Editing a nanobody against a DUF4314 protein

The target is a DUF4314 domain-containing protein from the bacterial phylum Bacillota, and the sequence used here may be a single domain of it.

Target sequence: MLYHKDFVERMRNQYPPGTRVEVVSLCNEEEHLKPGMKGTVVGVDDQPALLVNWDNGSSLSLLIGKDHFRVVPQQEESGMTMN

The binder is a 120-residue nanobody (VHH) with three binding loops, CDR1, CDR2 and CDR3. Numbering is sequential along each chain and follows no antibody scheme.

Starting binder: QVQLVESGGGLVQPGGSLRLSCAASGFTLSSYRTSWVRQAPGEGFEWVSSISRDGITVDGDSAKGRFTTSRDDAKNTLYLQMSNLQPEDTGVYYCATHDPRRDPLDADSWGQGTQVTVSS

Co-folded model of the target and the binder:
Amino acid sequence: MLYHKDFVERMRNQYPPGTRVEVVSLCNEEEHLKPGMKGTVVGVDDQPALLVNWDNGSSLSLLIGKDHFRVVPQQEESGMTMN
Amino acid sequence: QVQLVESGGGLVQPGGSLRLSCAASGFTLSSYRTSWVRQAPGEGFEWVSSISRDGITVDGDSAKGRFTTSRDDAKNTLYLQMSNLQPEDTGVYYCATHDPRRDPLDADSWGQGTQVTVSS
């Protein structure tokens, strides 16, 4: 379907591999993912789901459009301060 | 009937390599997220790696740099290429199909497992 394919492509461009993300809230409770957990995007599949390599080793993905997450800027992650 | 059959396990020395296979029948493997999980003797299950419906892999810490997950859609078969095996990799390896929001341990379908033993 053209709308779905276009949406998936846009999500892949918005969340390229290497993007750091943080869980904000999930559409249902999961014991293995909680708000504040961080990970590195591996990719976006055709559902679309955000495929994440979580720092805590979780295997779970986020459902784009249902779960709430934020992109963590690289500067915030490294602690680097521009003077 | 839906079925997953793991194979390719065996006894290897430390540093060795194995390729595990998971053949699916009764359904199309690429319609699901599929994972490798393992269970060491006396331990719980550990997620090893996953592959998405369209072929994107996500590796757990134990797999990074040593294991490669792939899928052959024509053969409806999942593979785990393991290298530089160590004694702590010993265990029963399973493939499982699941929803991406579900832990592989809550998977819809499991194989019977294949034993990997790493010992000198």
């Amino acid at each position: 379907m053209l709308y779905h394919k276009d949406f998936v492509e846009r999500m892949r461009n918005q969340y390229p591999p290497g993007t750091r993300v943080e869980v904000v809230s999930l559409c249902n409770e999961e014991e293995h993912l909680k708000p504040g957990m961080k990970g590195t995007v591996v990719g976006v599949d055709d559902q679309p789901a955000l495929l994440v390599n979580w720092d805590n080793g979780s295997s779970l993905s986020l459902l784009i459009g249902k779960d709430h997450f934020r992109v963590v800027p690289q500067q915030e992650e490294s602690g680097m301060t521009m003077n | 009937q839906v079925q997953l059959v793991e194979s390719g396990g065996g006894l290897v020395q430390p540093g060795g390599s194995l390729r595990l296979s998971c053949a699916a029948s009764g359904f199309t493997l690429s319609s699901y997220r599929t994972s490798w999980v393992r269970q060491a003797p006396g331990e719980g299950f550990e997620w090893v790696s996953s592959i998405s419906r369209d072929g994107i892999t996500v590796d757990g810490d134990s797999a990074k740099g040593r294991f490669t997950t792939s899928r052959d859609d024509a053969k409806n078969t999942l593979y785990l290429q393991m290298s530089n095996l160590q004694p702590e990799d010993t265990g029963v390896y399973y493939c499982a199909t699941h929803d991406p929001r579900r832990d592989p341990l809550d998977a819809d379908s499991w194989g019977q497992g294949t034993q990997v033993t790493v010992s000198s």

The site on the target spans strand residues Val42 to Val44 and Leu51 to Asn53, the helical Arg12, and several loops. These supply Cys27, Asn28, Glu30, His32, Asp45 to Gln47, Ala49, Gly57 to Ser61, Leu63 and Asp67, so the surface mixes hydrophobic, polar and acidic groups.

All structures and binding effects here are computed, and none is measured. Each variant makes one edit to the best binder so far, called the reference. The first reference is the starting binder, which cannot be placed on the target with confidence.

Variant 1. The CDR2 edit p.Asp54Thr is predicted to make the binder less potent at binding the target. It replaces a negative side chain with a small, neutral, branched one. Neither version docks reliably, so there are no contacts to explain the decline, and the starting binder remains the reference.

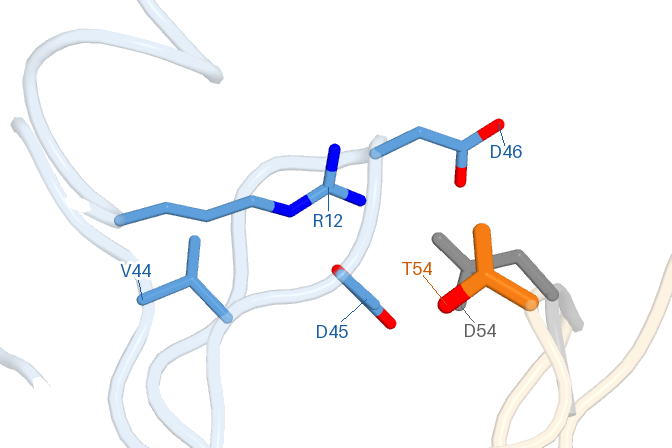
The p.Asp54Thr edit near target Arg12, Val44, Asp45 and Asp46, with the old side chain gray, the new one orange and target residues blue. The close-ups each come from a single predicted structure, whose polar contacts are dashed; only those that persist from model to model count as bonds in the text.

Variant 2. With p.Arg101Val in CDR3, the predicted complex is looser than with the reference. Valine removes the reach, charge and hydrogen-bonding groups of arginine. Losing those polar groups may matter, but the binder's position is uncertain both before and after the edit, so this is only a guess.

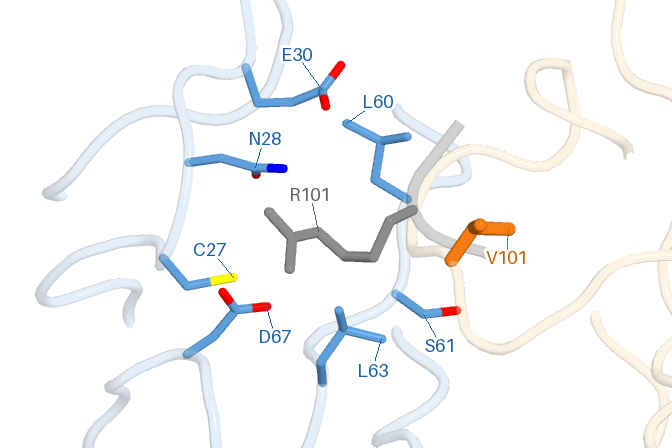
The p.Arg101Val edit near target Asn28, Leu63 and Asp67.

Variant 3. Consider p.Asp103Pro, also in CDR3. Predicted affinity is lower than for the reference. Proline removes a carboxylate and a backbone NH while restricting the shape of the loop. With no trustworthy pose for either binder, these effects cannot be separated, and the edit is dropped.

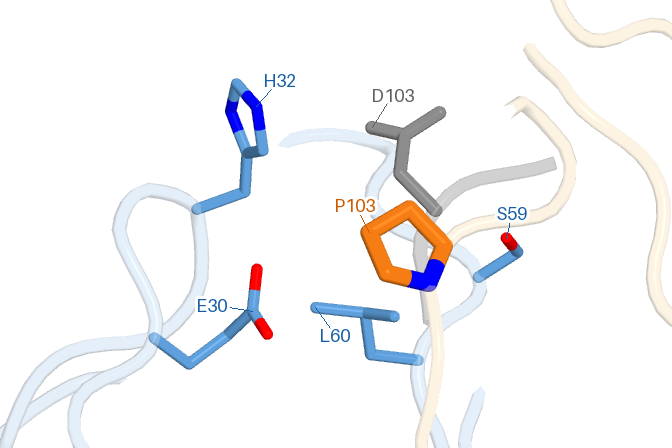
The p.Asp103Pro edit near target Glu30, His32, Ser59 and Leu60.

Variant 4. The CDR2 edit p.Val58Ile leaves the binder about as potent as before in the prediction. The reference has no dependable pose, whereas the slightly larger Ile58 is modelled against target Val42, Val52 and Asn53. A hydrophobic side chain seems acceptable on these strands, but the contacts bring no clear gain, so Val58 stays.

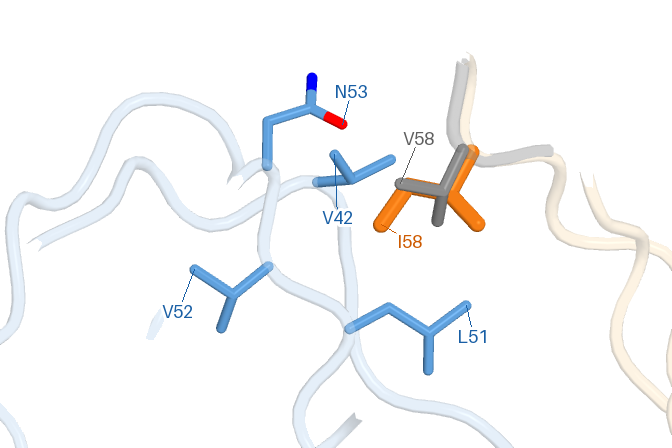
The p.Val58Ile edit near target Val42, Leu51, Val52 and Asn53.

Variant 5. The binder bearing p.Arg33Gln in CDR1 is predicted to form a tighter complex than the reference. It now has a credible pose, in which Gln33 just grazes target Leu51, Ser59 and Ser61. Such light contact hardly explains the gain. Perhaps the long, charged arginine obstructs this patch and the shorter, neutral glutamine lets the surfaces meet. This variant becomes the reference.

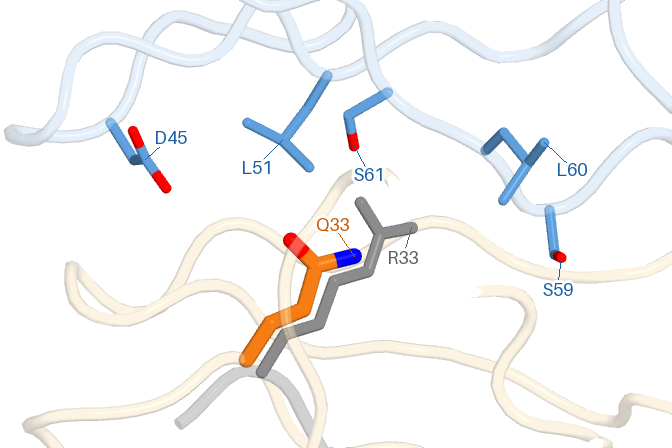
The p.Arg33Gln edit near target Leu51, Ser59 and Ser61.

Variant 6. Consider p.Thr57Gln in CDR2. Predicted affinity is essentially unchanged. Thr57 only brushes target Val42, and the longer glutamine does the same. This position appears to lie at the margin of the interface, where a swap between polar side chains matters little. Thr57 is retained.

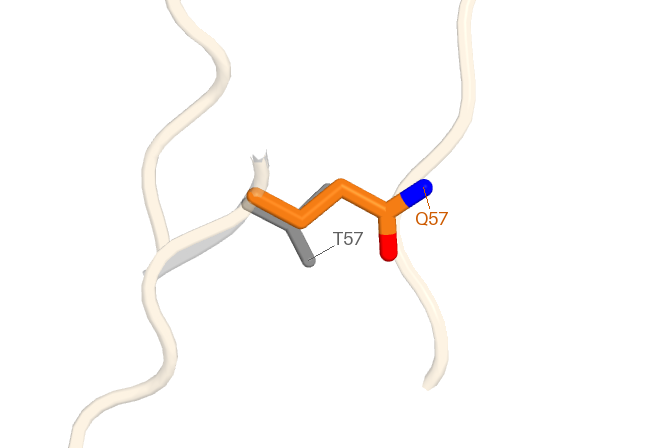
The p.Thr57Gln edit, with no target residue near enough to be drawn.

Variant 7. The CDR2 edit p.Arg53Pro renders the binder far less potent in the prediction. In the reference, Arg53 forms a salt bridge with target Asp46 and rests against target Gln47. The proline variant no longer docks reliably. Proline can neither reach the acid nor complement its charge, and it may also distort the loop.

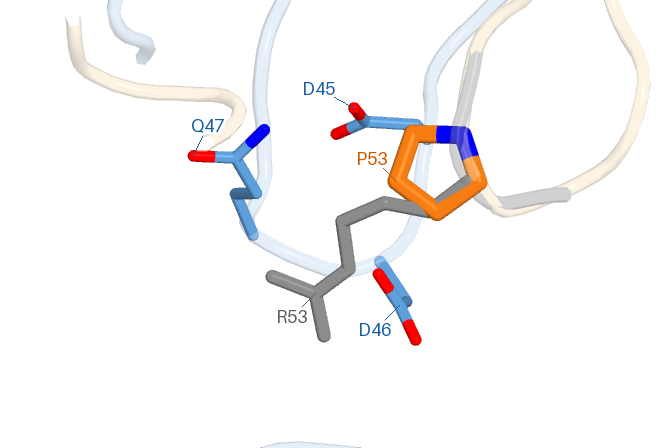
The p.Arg53Pro edit near target Asp45, Asp46 and Gln47, with the variant overlaid on the earlier design's pose.

Variant 8. With p.Asp103Leu in CDR3, the complex is expected to be looser than with the reference. Asp103 makes a hydrogen bond to target His32, which a leucine side chain cannot do, and the variant's placement is uncertain. Both leucine and proline fare worse here, suggesting that the position prefers a polar group.

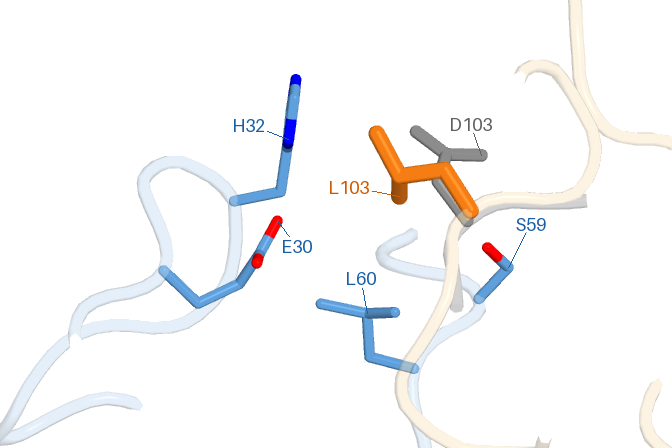
The p.Asp103Leu edit near target Glu30, His32, Ser59 and Leu60.

Variant 9. Consider p.Pro104Thr in CDR3. Predicted affinity falls sharply. Pro104 lies against target Ser59, while the threonine variant has no reliable pose. That modest contact seems too little to account for so large a loss. The proline ring may also hold CDR3 in a shape that fits the target.

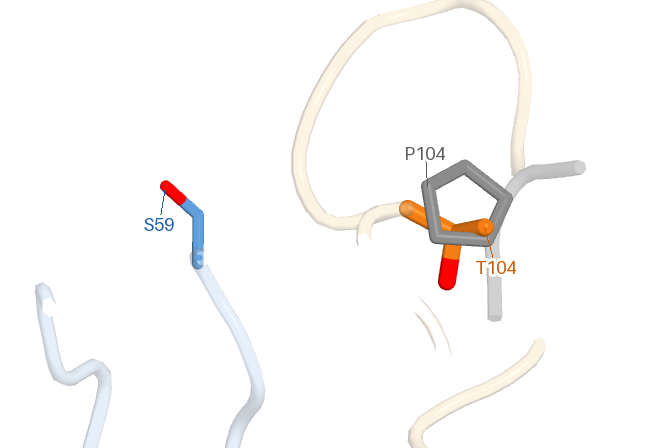
The p.Pro104Thr edit near target Ser59.

Variant 10. The CDR2 edit p.Arg53Tyr is predicted to make the binder much less potent. Tyrosine is large and can hydrogen-bond, but it cannot reproduce the salt bridge from Arg53 to target Asp46, and no dependable pose remains. Since a bulky aromatic fares as poorly as proline, the likely need is for a long, positive side chain.

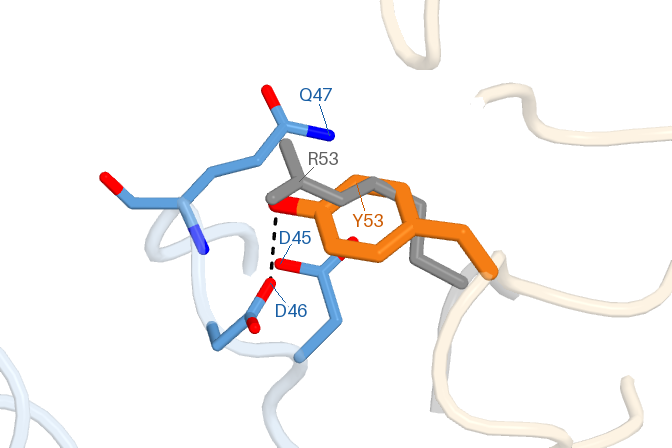
The p.Arg53Tyr edit near target Asp45, Asp46 and Gln47.

Variant 11. The binder bearing p.Pro100Ile in CDR3 forms a looser predicted complex than the reference. Pro100 nestles against target Gln47 and Ala49, and its backbone hydrogen-bonds to the backbone of target Ser61. The isoleucine variant cannot be placed with assurance. Hydrophobic character alone seems insufficient, perhaps because the ring also orients the backbone for that bond.

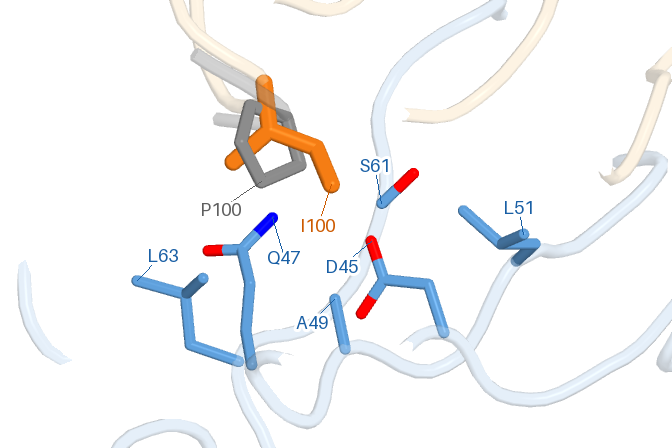
The p.Pro100Ile edit near target Gln47, Ala49, Ser61 and Leu63.

Variant 12. Consider p.Arg101Ile in CDR3. Predicted affinity is greatly lowered. Arg101 hydrogen-bonds to target Asn28, leans on target Leu63 and forms a salt bridge with target Asp67. With isoleucine, the pose becomes unreliable. Like valine, it might suit the leucine but offers nothing to either polar partner, which probably explains the loss.

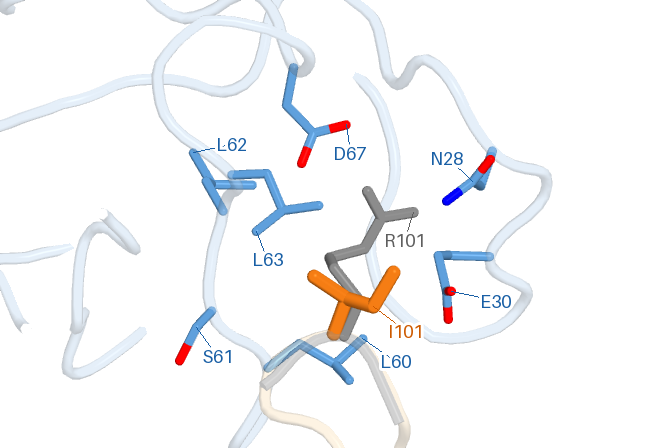
The p.Arg101Ile edit near target Asn28, Leu63 and Asp67.

Variant 13. The CDR3 edit p.Pro100Glu renders the binder far less potent in the prediction. A flexible, negative side chain replaces the compact ring that sits against target Gln47 and Ala49, and the variant has no credible placement. The loss exceeds that with isoleucine, plausibly because a charge is costly to bury in this spot.

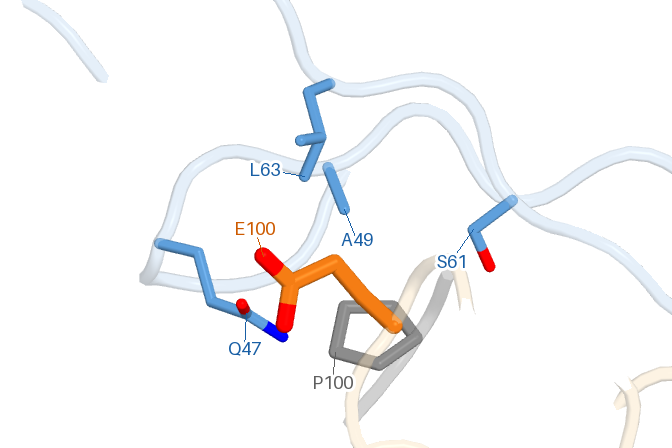
The p.Pro100Glu edit near target Gln47, Ala49, Ser61 and Leu63.

Variant 14. With p.Val58Thr in CDR2, the predicted complex is much looser than with the reference. Val58 sits on the hydrophobic pair of target Val42 and Leu51. Threonine has almost the same shape, with a hydroxyl in place of a methyl, yet the variant no longer docks reliably. Given that isoleucine is tolerated in the starting binder, this patch appears to want a nonpolar partner.

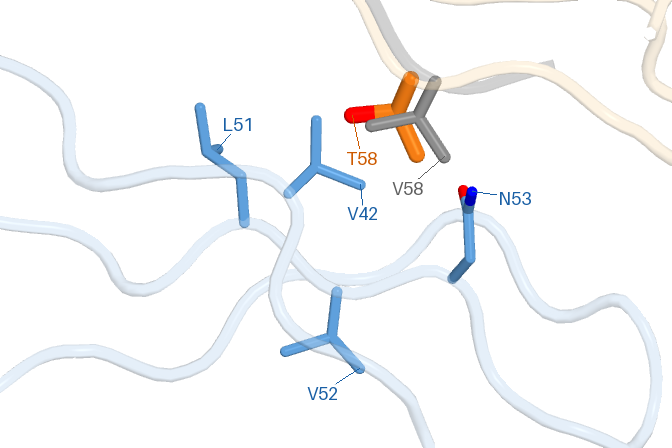
The p.Val58Thr edit near target Val42, Leu51, Val52 and Asn53.

Variant 15. Consider p.Pro100Arg in CDR3. Predicted affinity drops steeply. The contacts of Pro100 with target Gln47, Ala49 and Ser61 give way to an uncertain pose. Both signs of charge now fare worse than isoleucine, which itself falls short of proline. The position probably needs a compact, nonpolar residue that constrains the backbone.

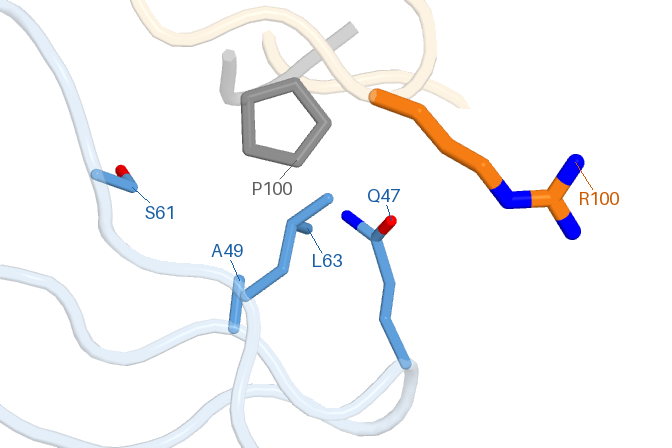
The p.Pro100Arg edit near target Gln47, Ala49, Ser61 and Leu63, with the variant overlaid on the earlier design's pose.

Variant 16. The CDR3 edit p.Pro104Gln is predicted to make the binder far less potent. Glutamine could in principle hydrogen-bond to target Ser59, on which Pro104 rests, but no trustworthy pose emerges. Two polar replacements of different lengths both cause large losses, supporting the inference that the ring itself matters.

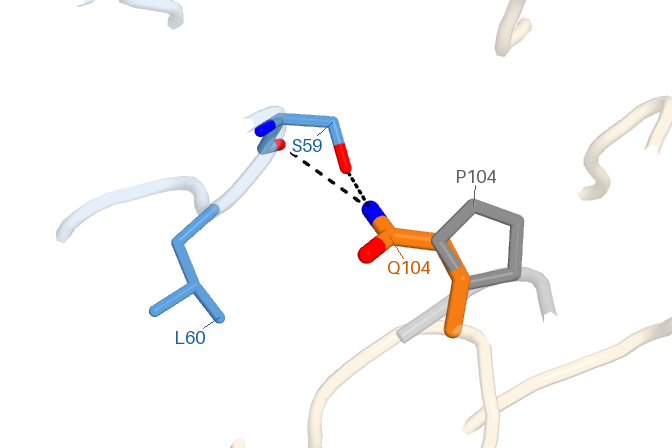
The p.Pro104Gln edit near target Ser59 and Leu60.

Variant 17. The binder bearing p.Asp54Thr in CDR2, now combined with Gln33, forms a tighter predicted complex than the reference. Asp54 has a salt bridge to target Arg12, contact with target Asp45 and a hydrogen bond to the backbone of target Asp46, but it also sits close to the negative charge of Asp46. Thr54 simply lies against both target aspartates, and binder Pro100 gains contact with target Leu63. Relief of the repulsion apparently outweighs the lost bonds. The same edit is unfavorable in variant 1, so its benefit seems to depend on the pose available with Gln33. This variant becomes the reference.

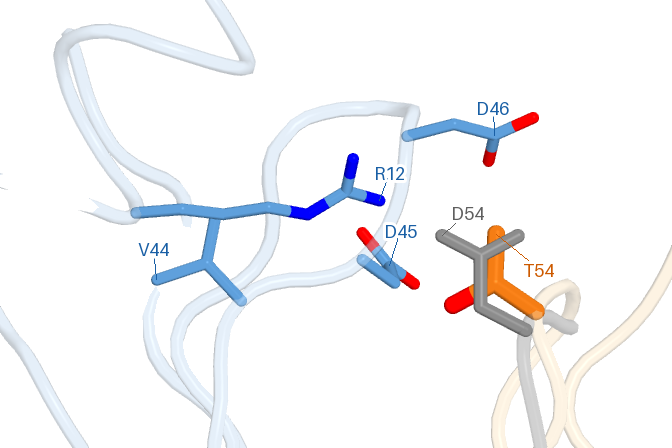
The p.Asp54Thr edit near target Arg12, Val44, Asp45 and Asp46.

Variant 18. Consider p.Arg101Asn in CDR3. Predicted affinity is greatly raised. Arg101 hydrogen-bonds to the side chain and backbone of target Asn28, touches target Leu63 and forms a salt bridge with target Asp67. Asn101 keeps the Leu63 contact, bonds to Asn28 through both its own backbone and its side chain, and hydrogen-bonds to Asp67. The gain comes even though binder Asp103 now lies near the like charge of target Glu30. Read alongside valine and isoleucine, this suggests that position 101 needs hydrogen bonding more than charge, and that a short amide fits better. This variant becomes the reference.

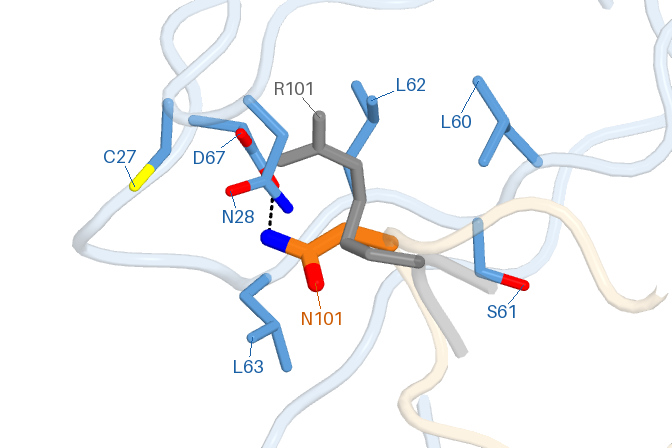
The p.Arg101Asn edit near target Asn28, Leu63 and Asp67.

Variant 19. The CDR2 edit p.Thr54Arg renders the binder far less potent in the prediction. Thr54 fits against target Asp45 and Asp46, and although a positive charge might seem a natural partner for them, the arginine variant cannot be placed reliably. It may be too bulky, or be repelled by target Arg12 and neighboring binder Arg53. Thr54 is retained.

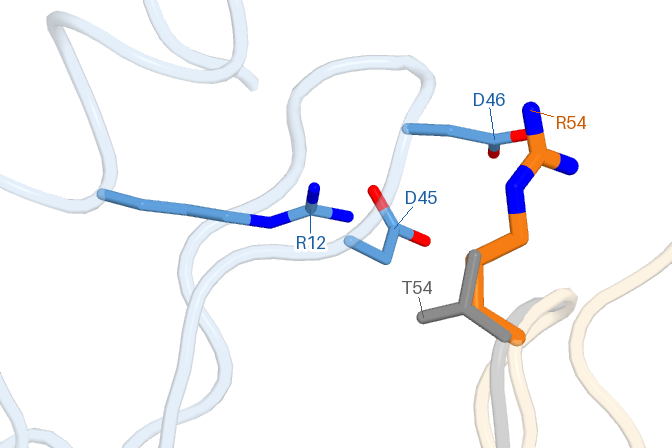
The p.Thr54Arg edit near target Arg12, Asp45 and Asp46, with the variant overlaid on the earlier design's pose.

The best design overall is variant 18, which carries p.Arg33Gln, p.Asp54Thr and p.Arg101Asn. It is predicted to bind far better than the starting binder, and its interface is modelled with confidence.

Final binder: QVQLVESGGGLVQPGGSLRLSCAASGFTLSSYQTSWVRQAPGEGFEWVSSISRTGITVDGDSAKGRFTTSRDDAKNTLYLQMSNLQPEDTGVYYCATHDPNRDPLDADSWGQGTQVTVSS

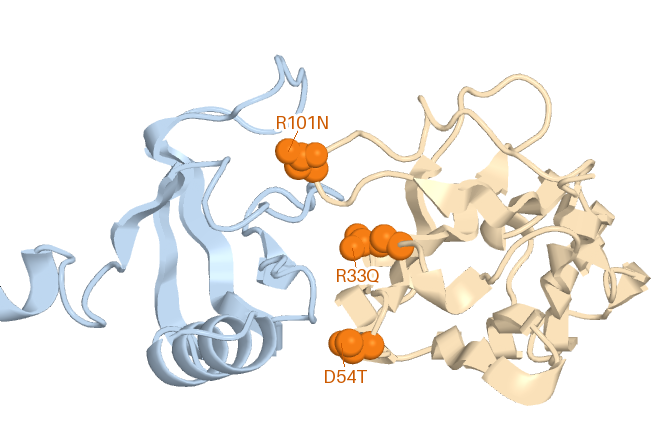
The whole final complex, with the target pale blue, the binder pale orange and the side chains that differ from the start as orange spheres.

Several contacts in this complex are untested by any edit. Binder Ile56 spans target Val42 to Asp45 and Leu51, binder Ser52 meets target Asp45 and Leu51, and binder Arg102 rests on target Asn28. From the binder's framework, Trp47 lies against target Ser58 and Ser59, and Lys64 hydrogen-bonds to target Asn53.

The predictions favor a binder that engages this target mainly through CDR2 and CDR3. In CDR2, they favor a positive Arg53 facing target Asp46, a small neutral Thr54 beside it, and a hydrophobic residue at 58 over target Val42 and Leu51. Position 57 appears more permissive. In CDR1, they prefer glutamine to arginine at 33, where it hydrogen-bonds to target Ser61 in the final complex.

In CDR3, they favor prolines at 100 and 104, with a short amide at 101 linking target Asn28 and Asp67. Aspartate at 103 outperforms both nonpolar replacements, although its closeness to target Glu30 leaves room for doubt that it is ideal. The changes to avoid are replacing either proline or Arg53, putting a charge at 100 or, once Gln33 is present, at 54, making 58 polar, and making 101 or 103 hydrophobic.